Side-chain swaps in a nanobody against a DUF721 domain-containing protein

The site on this DUF721 domain-containing protein from Candidatus Amoebophilus mixes nonpolar side chains with polar and acidic ones, mostly on helices. A binder has to cover the greasy surface without stripping water from polar groups and leaving them unpartnered. All structures and outcomes here are model predictions, and none has been tested in the laboratory.

Target sequence: MYHREPTAINQLVKKLIEQSPHRHKLEEASIIDAWYRIMPTIVKRRTEQIYVRQNKVFVKLNSAPLRQELQNTKHQILKMLQPYVIDYTIVDILFTV

Starting nanobody: QVQLQESGGGLVQAGGSLRVSCAASGRISSRNTMAWFRQAPGKEREFLAAMTSDGSTDYGDSVRGRFTISRDYAKNSVDLQLDGLRPEDTAVYYCAAVDFEPAPRYGLLYDYWGQGTQVTVSS

Modelled complex:
């Protein structure tokens, strides 16, 4: 799923999330959008599935060395994702086959 | 689009020093990491050093204490000072970059690569 990158629209979406009664679902979508904005090209290309459940991000990657490298940098990736959400704590990223 | 150009390679005697430089042109995000790799004939590409945008560094075990990475953010360049050179350091030295805050050791995560500069160390 492709994401648009216009900055003004992203700021409007953040404001709507702050005021929405369905905030958690909108925040989860923002996390997925952020993944495709911030990750290196090979990671985006090899991401077969990504979803958010119970404050955790699940990413299906079919490359063992890529999974290992991303696991080694997991905490830094969490810090990079957090600014894309407002009242939502991402507690972990789990890389699957 | 980012273009990387290495310079400073050459022939040096064992025990000597050399400085290789990498100039980046084009748009690089403020969250970029720049790194150096090398590849000798018949060997896999080896991670040498990386520097994140906040100045954090990581070094490969084989070069720790001998090589020093430095960065000029104004010139958008990264240098690798090669000290205590040995014949086994002979390789093509590659600069790499990625718009990614962590400093990966796995080269496949780097989106941009230079053409390489040859370093040859004679005894």
């Amino acid at each position: 799923m492709y994401h648009r990158e216009p900055t003004a629209i992203n700021q409007l979406v953040k404001k709507l999330i702050e005021q929405s009664p369905h905030r958690h679902k909108l925040e989860e979508a923002s996390i997925i959008d952020a993944w495709y904005r911030i990750m290196p090209t090979i990671v985006k290309r090899r991401t077969e599935q990504i979803y958010v459940r119970q404050n955790k991000v699940f990413v299906k990657l079919n490359s063992a060395p890529l999974r290992q490298e991303l696991q080694n940098t997991k905490h830094q990736i969490l810090k990079m994702l957090q600014p894309y959400v407002i009242d939502y704590t991402i507690v972990d990223i789990l890389f699957t086959v | 689009q980012v273009q990387l150009q290495e310079s400073g390679g050459g022939l040096v005697q064992a025990g000597g020093s050399l400085r290789v430089s990498c100039a980046a042109s084009g748009r690089i995000s403020s969250r970029n990491t720049m790194a150096w790799f090398r590849q000798a004939p018949g060997k896999e590409r080896e991670f040498l050093a990386a520097m994140t945008s906040d100045g954090s560094t990581d070094y490969g075990d084989s070069v720790r204490g001998r090589f020093t990475i430095s960065r000029d953010y104004a010139k958008n360049s990264v240098d690798l000072q090669l000290d205590g050179l040995r014949p086994e350091d002979t390789a093509v030295y590659y600069c790499a970059a990625v718009d990614f805050e962590p400093a990966p050791r796995y080269g496949l995560l780097y989106d941009y690569w230079g053409q390489g500069t040859q370093v040859t160390v004679s005894s």

Numbering runs sequentially along each chain and follows no antibody scheme. The starting nanobody engages mainly through its CDR3 loop. Its V98 rests on target P40, while F100, E101 and P102 together cover target M39, P40, T73, Q76, I77 and M80. Binder P104, Y106, L108 and L109 spread over target P40, I42, P65, L66 and E69. The binder's R105 backbone hydrogen-bonds to target E69, and its D111 to target T41. In CDR1, R31 lies against target I38. Each round alters the working design, the best so far, and is compared with it.

Round 1 makes the CDR3 swap F100Y, which is predicted to be severely damaging. The phenylalanine lies against target M39, P40, I77 and M80, whereas the tyrosine variant cannot be placed reliably. In this version of the loop, the added hydroxyl may lack room or a polar partner.

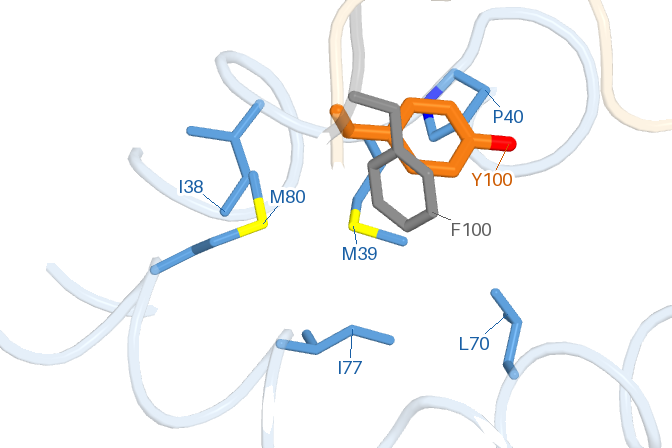
F100Y overlaid on the earlier pose near target M39, P40, I77 and M80, with the old side chain gray, the new one orange and target residues blue. Dashes in these pictures mark polar contacts in a single prediction; the text follows the consensus of the predictions, so the two can differ.

In round 2, E101G is predicted to be highly damaging. The CDR3 glutamate leans on target M80, presumably through the nonpolar stem of its side chain, and the glycine variant has no dependable pose. Glycine removes that stem and frees the backbone, which this loop may be unable to afford.

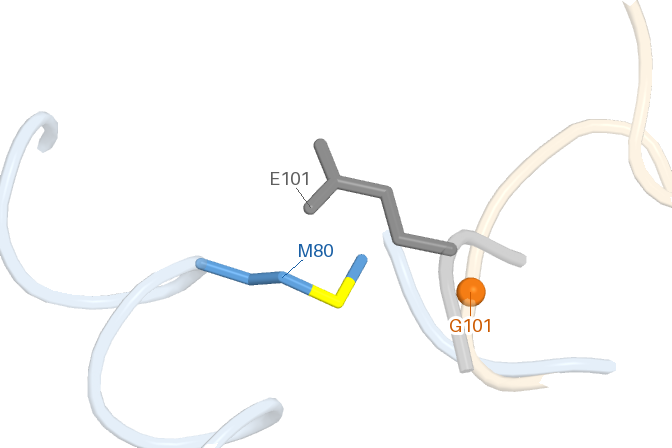
E101G overlaid on the earlier pose beside target M80.

Round 3 tries D99V, and the prediction is for heavy damage. This CDR3 aspartate only grazes target I38, yet with valine the complex becomes uncertain. So faint a contact does not explain the result, though a branched, nonpolar residue might disturb the loop's shape.

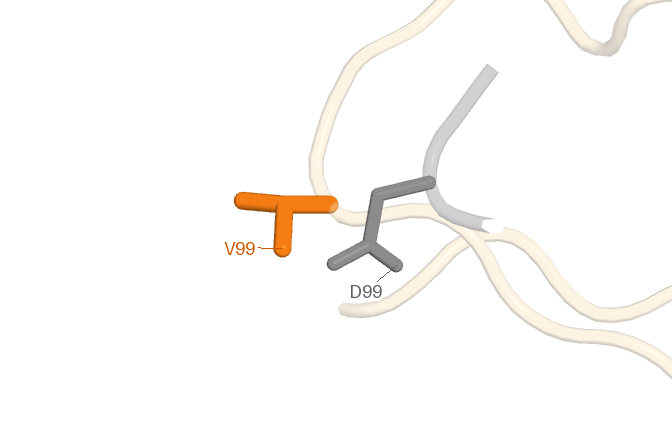
D99V, with no target residue close enough to draw.

Round 4 combines D58N in CDR2 with E101G, P102L and L108G in CDR3, a set predicted to be clearly advantageous. Position 58 stays off the target. G101 only brushes target M80, while L102 keeps the proline's contacts with target Q76 and M80 but leaves T73. G108 merely skims target I42, where leucine rested, and L66. Binder F100 also loses target I77, and binder P104 loses target E69.

These losses do not explain a gain, and no single swap can take the credit. Since E101G is damaging alone, its effect evidently depends on its companions; perhaps leucine next door compensates at target M80. All four swaps enter the working design.

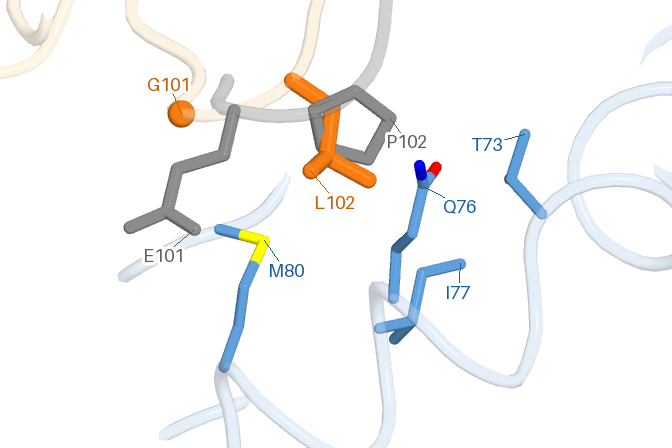
P102L and E101G near target T73, Q76, I77 and M80.

The CDR1 pair S29F and N32Y, in round 5, is predicted to be advantageous by a clear margin. Neither position holds a lasting contact with the target before or after. The aromatic rings might steady the nanobody's own loops, but the interface offers no explanation. Both are carried forward.

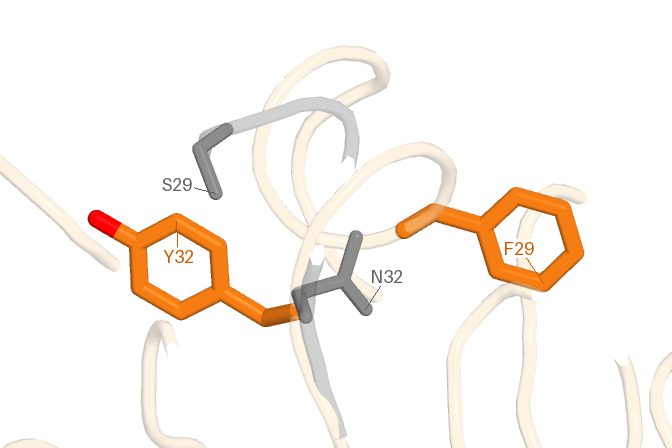
S29F and N32Y, with the old binder overlaid on the new pose and no target residue close enough to draw.

Round 6 returns to F100Y, now predicted to be plainly advantageous. Tyrosine covers target M39, P40 and M80, just as phenylalanine does in the preceding design, and no new hydrogen bond appears. The contrast with round 1 suggests that the intervening swaps have reseated the ring, already out of contact with target I77, so that a hydroxyl fits. Y100 joins the working design.

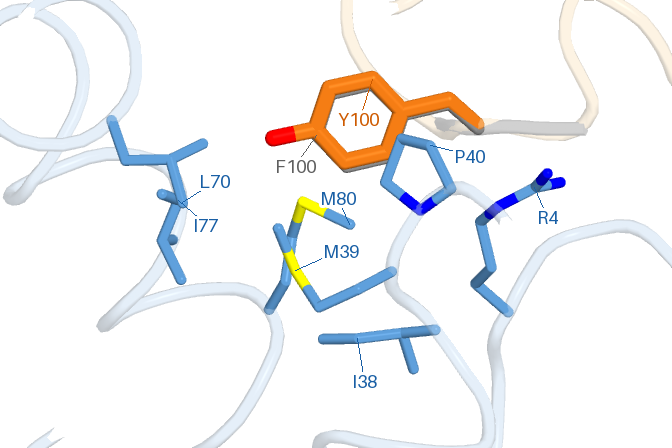
F100Y among target R4, I38, M39, P40, I77 and M80.

D99Q, in round 7, is predicted to be tolerated, with essentially no change. Glutamine, like aspartate, only skirts target I38 and P40. The negative charge seems dispensable here, and the earlier valine result may reflect branching, lost polarity or the different background. The working design keeps D99.

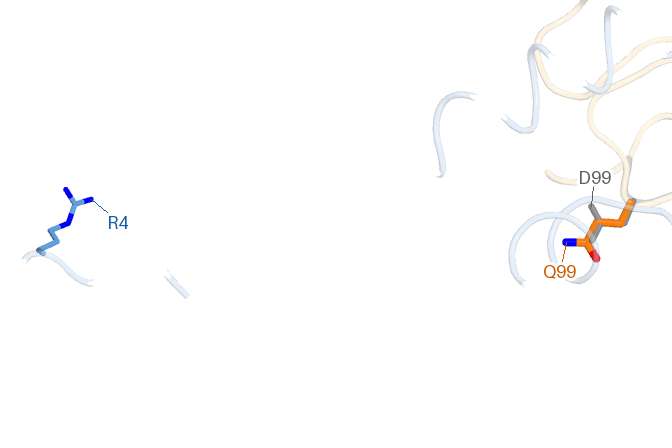
D99Q near target R4.

Round 8 introduces Y100R, for which severe damage is predicted. Tyrosine's ring covers target M39, P40 and M80, while the arginine variant finds no convincing placement. A flexible, charged side chain is probably a poor substitute for a flat ring against methionine and proline.

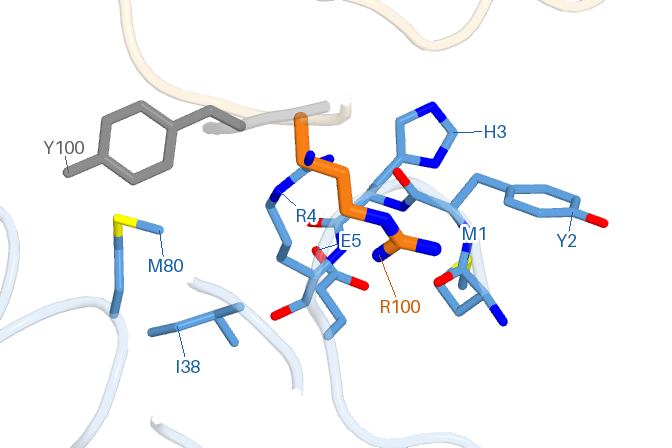
Y100R overlaid on the earlier pose near target I38, M80 and the N-terminal residues M1 to E5.

In round 9, D54S, Y100W, L102P and G108L together are predicted to be very damaging. Position 54, in CDR2, remains away from the target. W100 holds target M39 and P40 and hydrogen-bonds to the backbone of I38, but trades M80 for I77. P102 adds target T73 to Q76 and M80, L108 scarcely reaches target I42, and binder L109 gains that residue. Added contacts thus need not improve a design, although the responsible swap cannot be singled out.

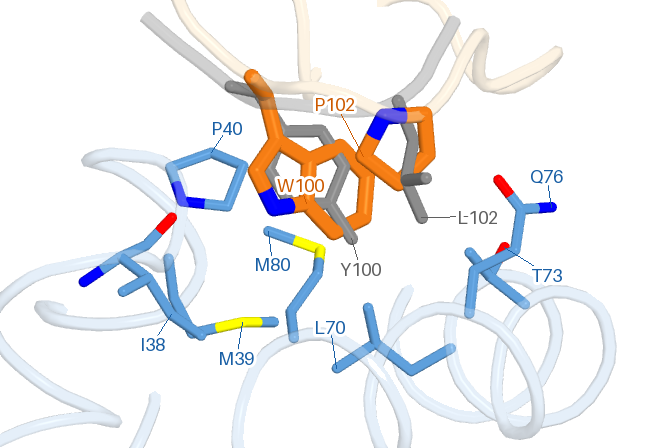
Y100W and L102P near target I38, M39, P40, T73, Q76 and M80.

Round 10 pairs P104K with Y106M in CDR3, and the predicted effect is strongly damaging. Beforehand, P104 is back against target E69 and Y106 spans target P65, L66 and E69; afterward, the pose is unreliable. Lysine could in principle pair with the glutamate, but replacing a rigid proline and an aromatic ring with flexible chains may cost more.

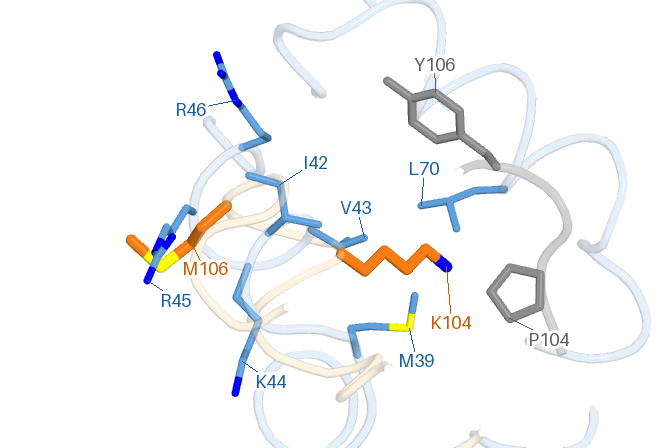
Y106M and P104K overlaid on the earlier pose near target M39, I42 to R46, and L70.

Y106H alone, in round 11, is predicted to be clearly damaging. Histidine retains target P65 and E69 but gives up L66, and binder L109 slips off target P40. The smaller, more polar ring appears to cover this partly greasy helix less well.

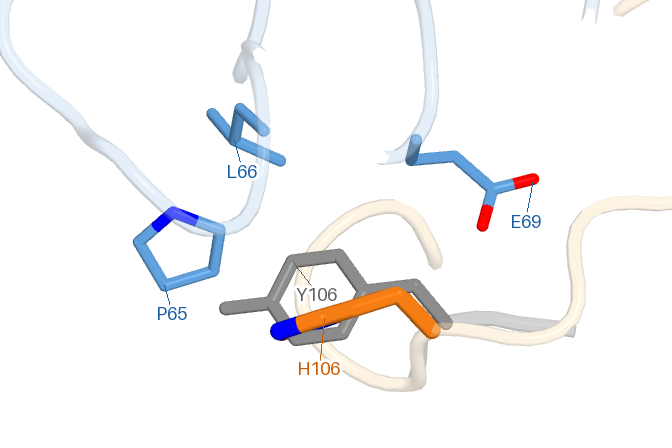
Y106H beside target P65, L66 and E69.

Round 12 tests G107R, which is predicted to be tolerated and leaves the design about level. Neither residue makes sustained contact with the target, so this CDR3 position probably points toward solvent, where a long charged chain has room. G107 is retained.

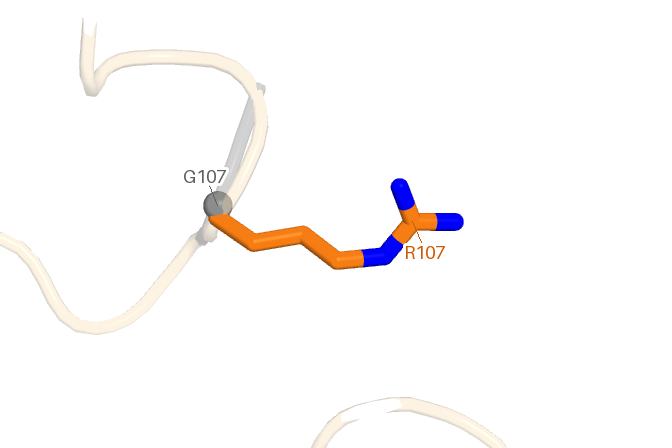
G107R, with no target residue within drawing range.

For G101E with L109W, in round 13, the prediction is severe damage. G101 only brushes target M80, but L109 bridges target P40, L66 and E69, and the variant has no trustworthy pose. Tryptophan may be too bulky for that space, though the restored glutamate could also contribute.

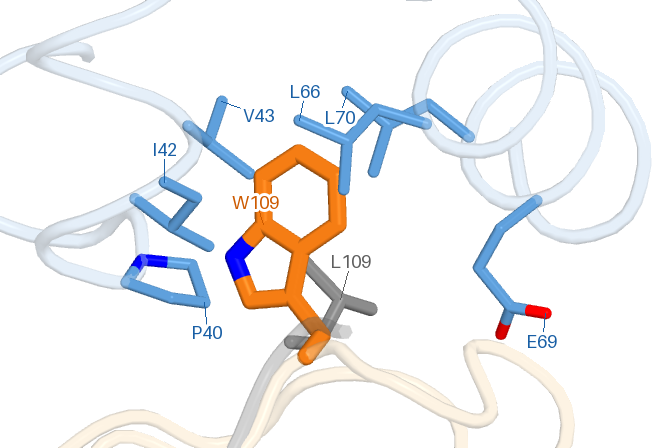
L109W overlaid on the earlier pose among target P40, I42, L66 and E69.

Round 14 makes R105V and Y106F, together predicted to be highly damaging. R105 has only a marginal contact with target E69, whereas V105 and F106 both form backbone hydrogen bonds to it. F106 also preserves tyrosine's contacts with target P65, L66 and E69. The contacts do not explain the decline, which could stem from losing the hydroxyl or the positive charge near the glutamate.

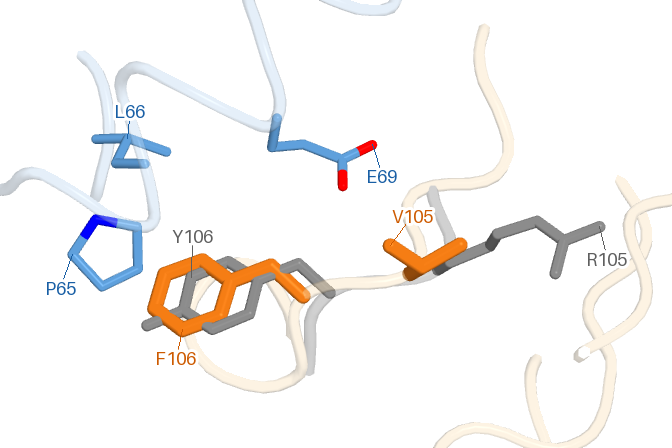
Y106F and R105V beside target P65, L66 and E69.

In round 15, D111G is predicted to be heavily damaging. The aspartate, hydrogen-bonded to target T41 in the starting design, now only grazes target T41 and I42, yet the glycine variant cannot be positioned with confidence. D111 may support the base of CDR3, which glycine would loosen.

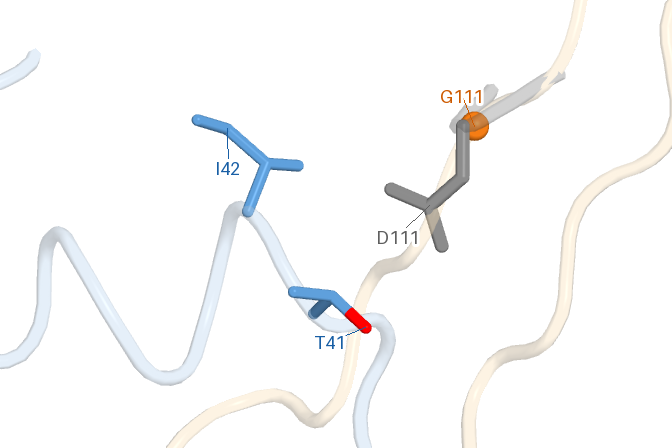
D111G overlaid on the earlier pose near target T41 and I42.

Round 16 couples V98T with Y100F, and a large damaging effect is predicted. V98 rests on target P40 and Y100 on target M39, P40 and M80, while the variant's pose is uncertain. Threonine would bring a hydroxyl to a nonpolar contact. Y100F also undoes the gain of round 6, so the threonine's share is unknown.

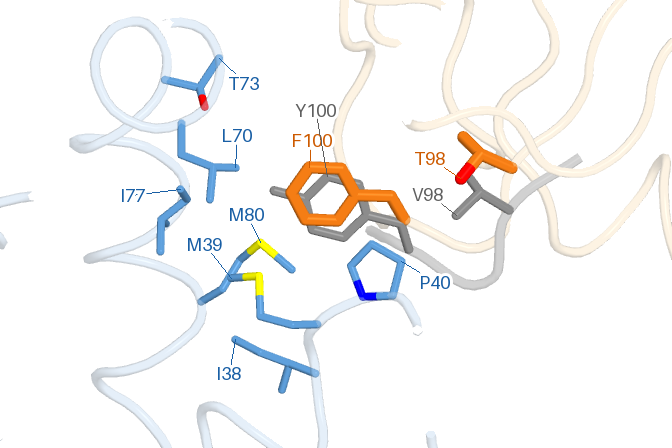
Y100F and V98T near target M39, P40, I77 and M80.

The set D99N, Y100F, L102P and R105G, in round 17, is predicted to be severely damaging. Binder D99 and R105 touch the target only lightly, but Y100 and L102 both cover target M80, and no credible pose survives the swaps. Moving proline and glycine into the loop may reshape it, although the individual effects cannot be separated.

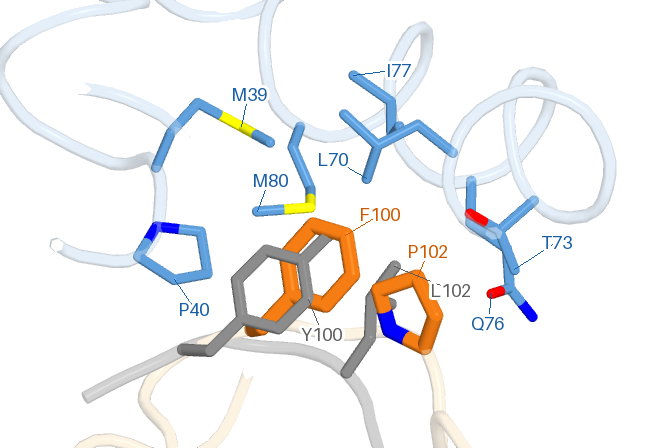
Y100F and L102P overlaid on the earlier pose near target M39, P40, Q76 and M80.

Round 18 makes S30G and Y100W, with a strongly damaging predicted result. Position 30, in CDR1, stays clear of the target. W100 again contacts target M39, P40 and I77 and hydrogen-bonds to the I38 backbone, while leaving M80. The resemblance to round 9 suggests that the larger ring sits unfavorably, though tryptophan is never tested alone.

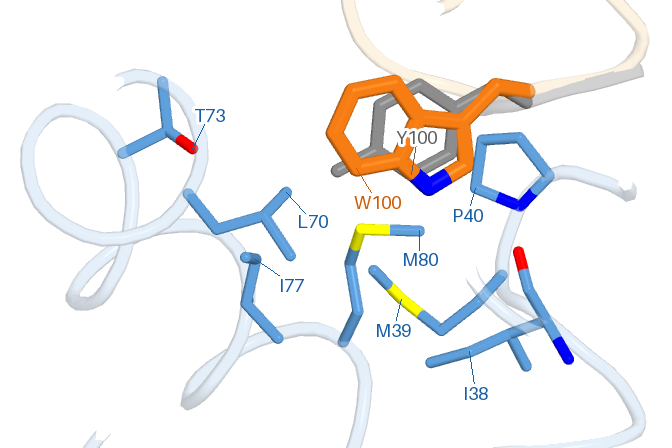
Y100W among target I38, M39, P40, I77 and M80.

The best design overall is the working design from round 6, carrying S29F, N32Y, D58N, F100Y, E101G, P102L and L108G. It is predicted to be far better than the start, with moderate confidence in its modelled interface.

Final nanobody: QVQLQESGGGLVQAGGSLRVSCAASGRIFSRYTMAWFRQAPGKEREFLAAMTSDGSTNYGDSVRGRFTISRDYAKNSVDLQLDGLRPEDTAVYYCAAVDYGLAPRYGGLYDYWGQGTQVTVSS

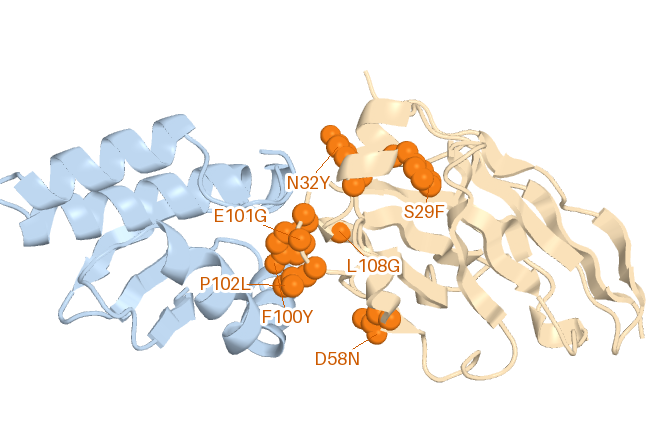
The final complex, with the target pale blue, the binder pale orange and side chains that differ from the start as orange spheres.

Against this target, the predictions favor a CDR3 that covers two largely nonpolar patches. On target M39, P40, Q76 and M80, they favor valine at binder position 98, tyrosine at 100 and leucine at 102, following glycine at 101. The tyrosine and glycine are supported only in this altered loop, since each is damaging alone in the starting design. On target P65, L66 and E69, they favor proline at 104, a full-sized aromatic ring such as tyrosine at 106, and leucine at 109, which also reaches target P40. Support for positions 98, 102, 104 and 109 comes from contacts and combined swaps only.

The predictions also favor keeping D111, a polar residue at 99 and the aromatic pair in CDR1, despite little direct contact, while position 107 has room for arginine. They argue against arginine at 100, histidine at 106 and glycine at 111, and more tentatively against tryptophan at 100 or 109. Extra hydrogen bonds or contacts are not in themselves a sign of a better design.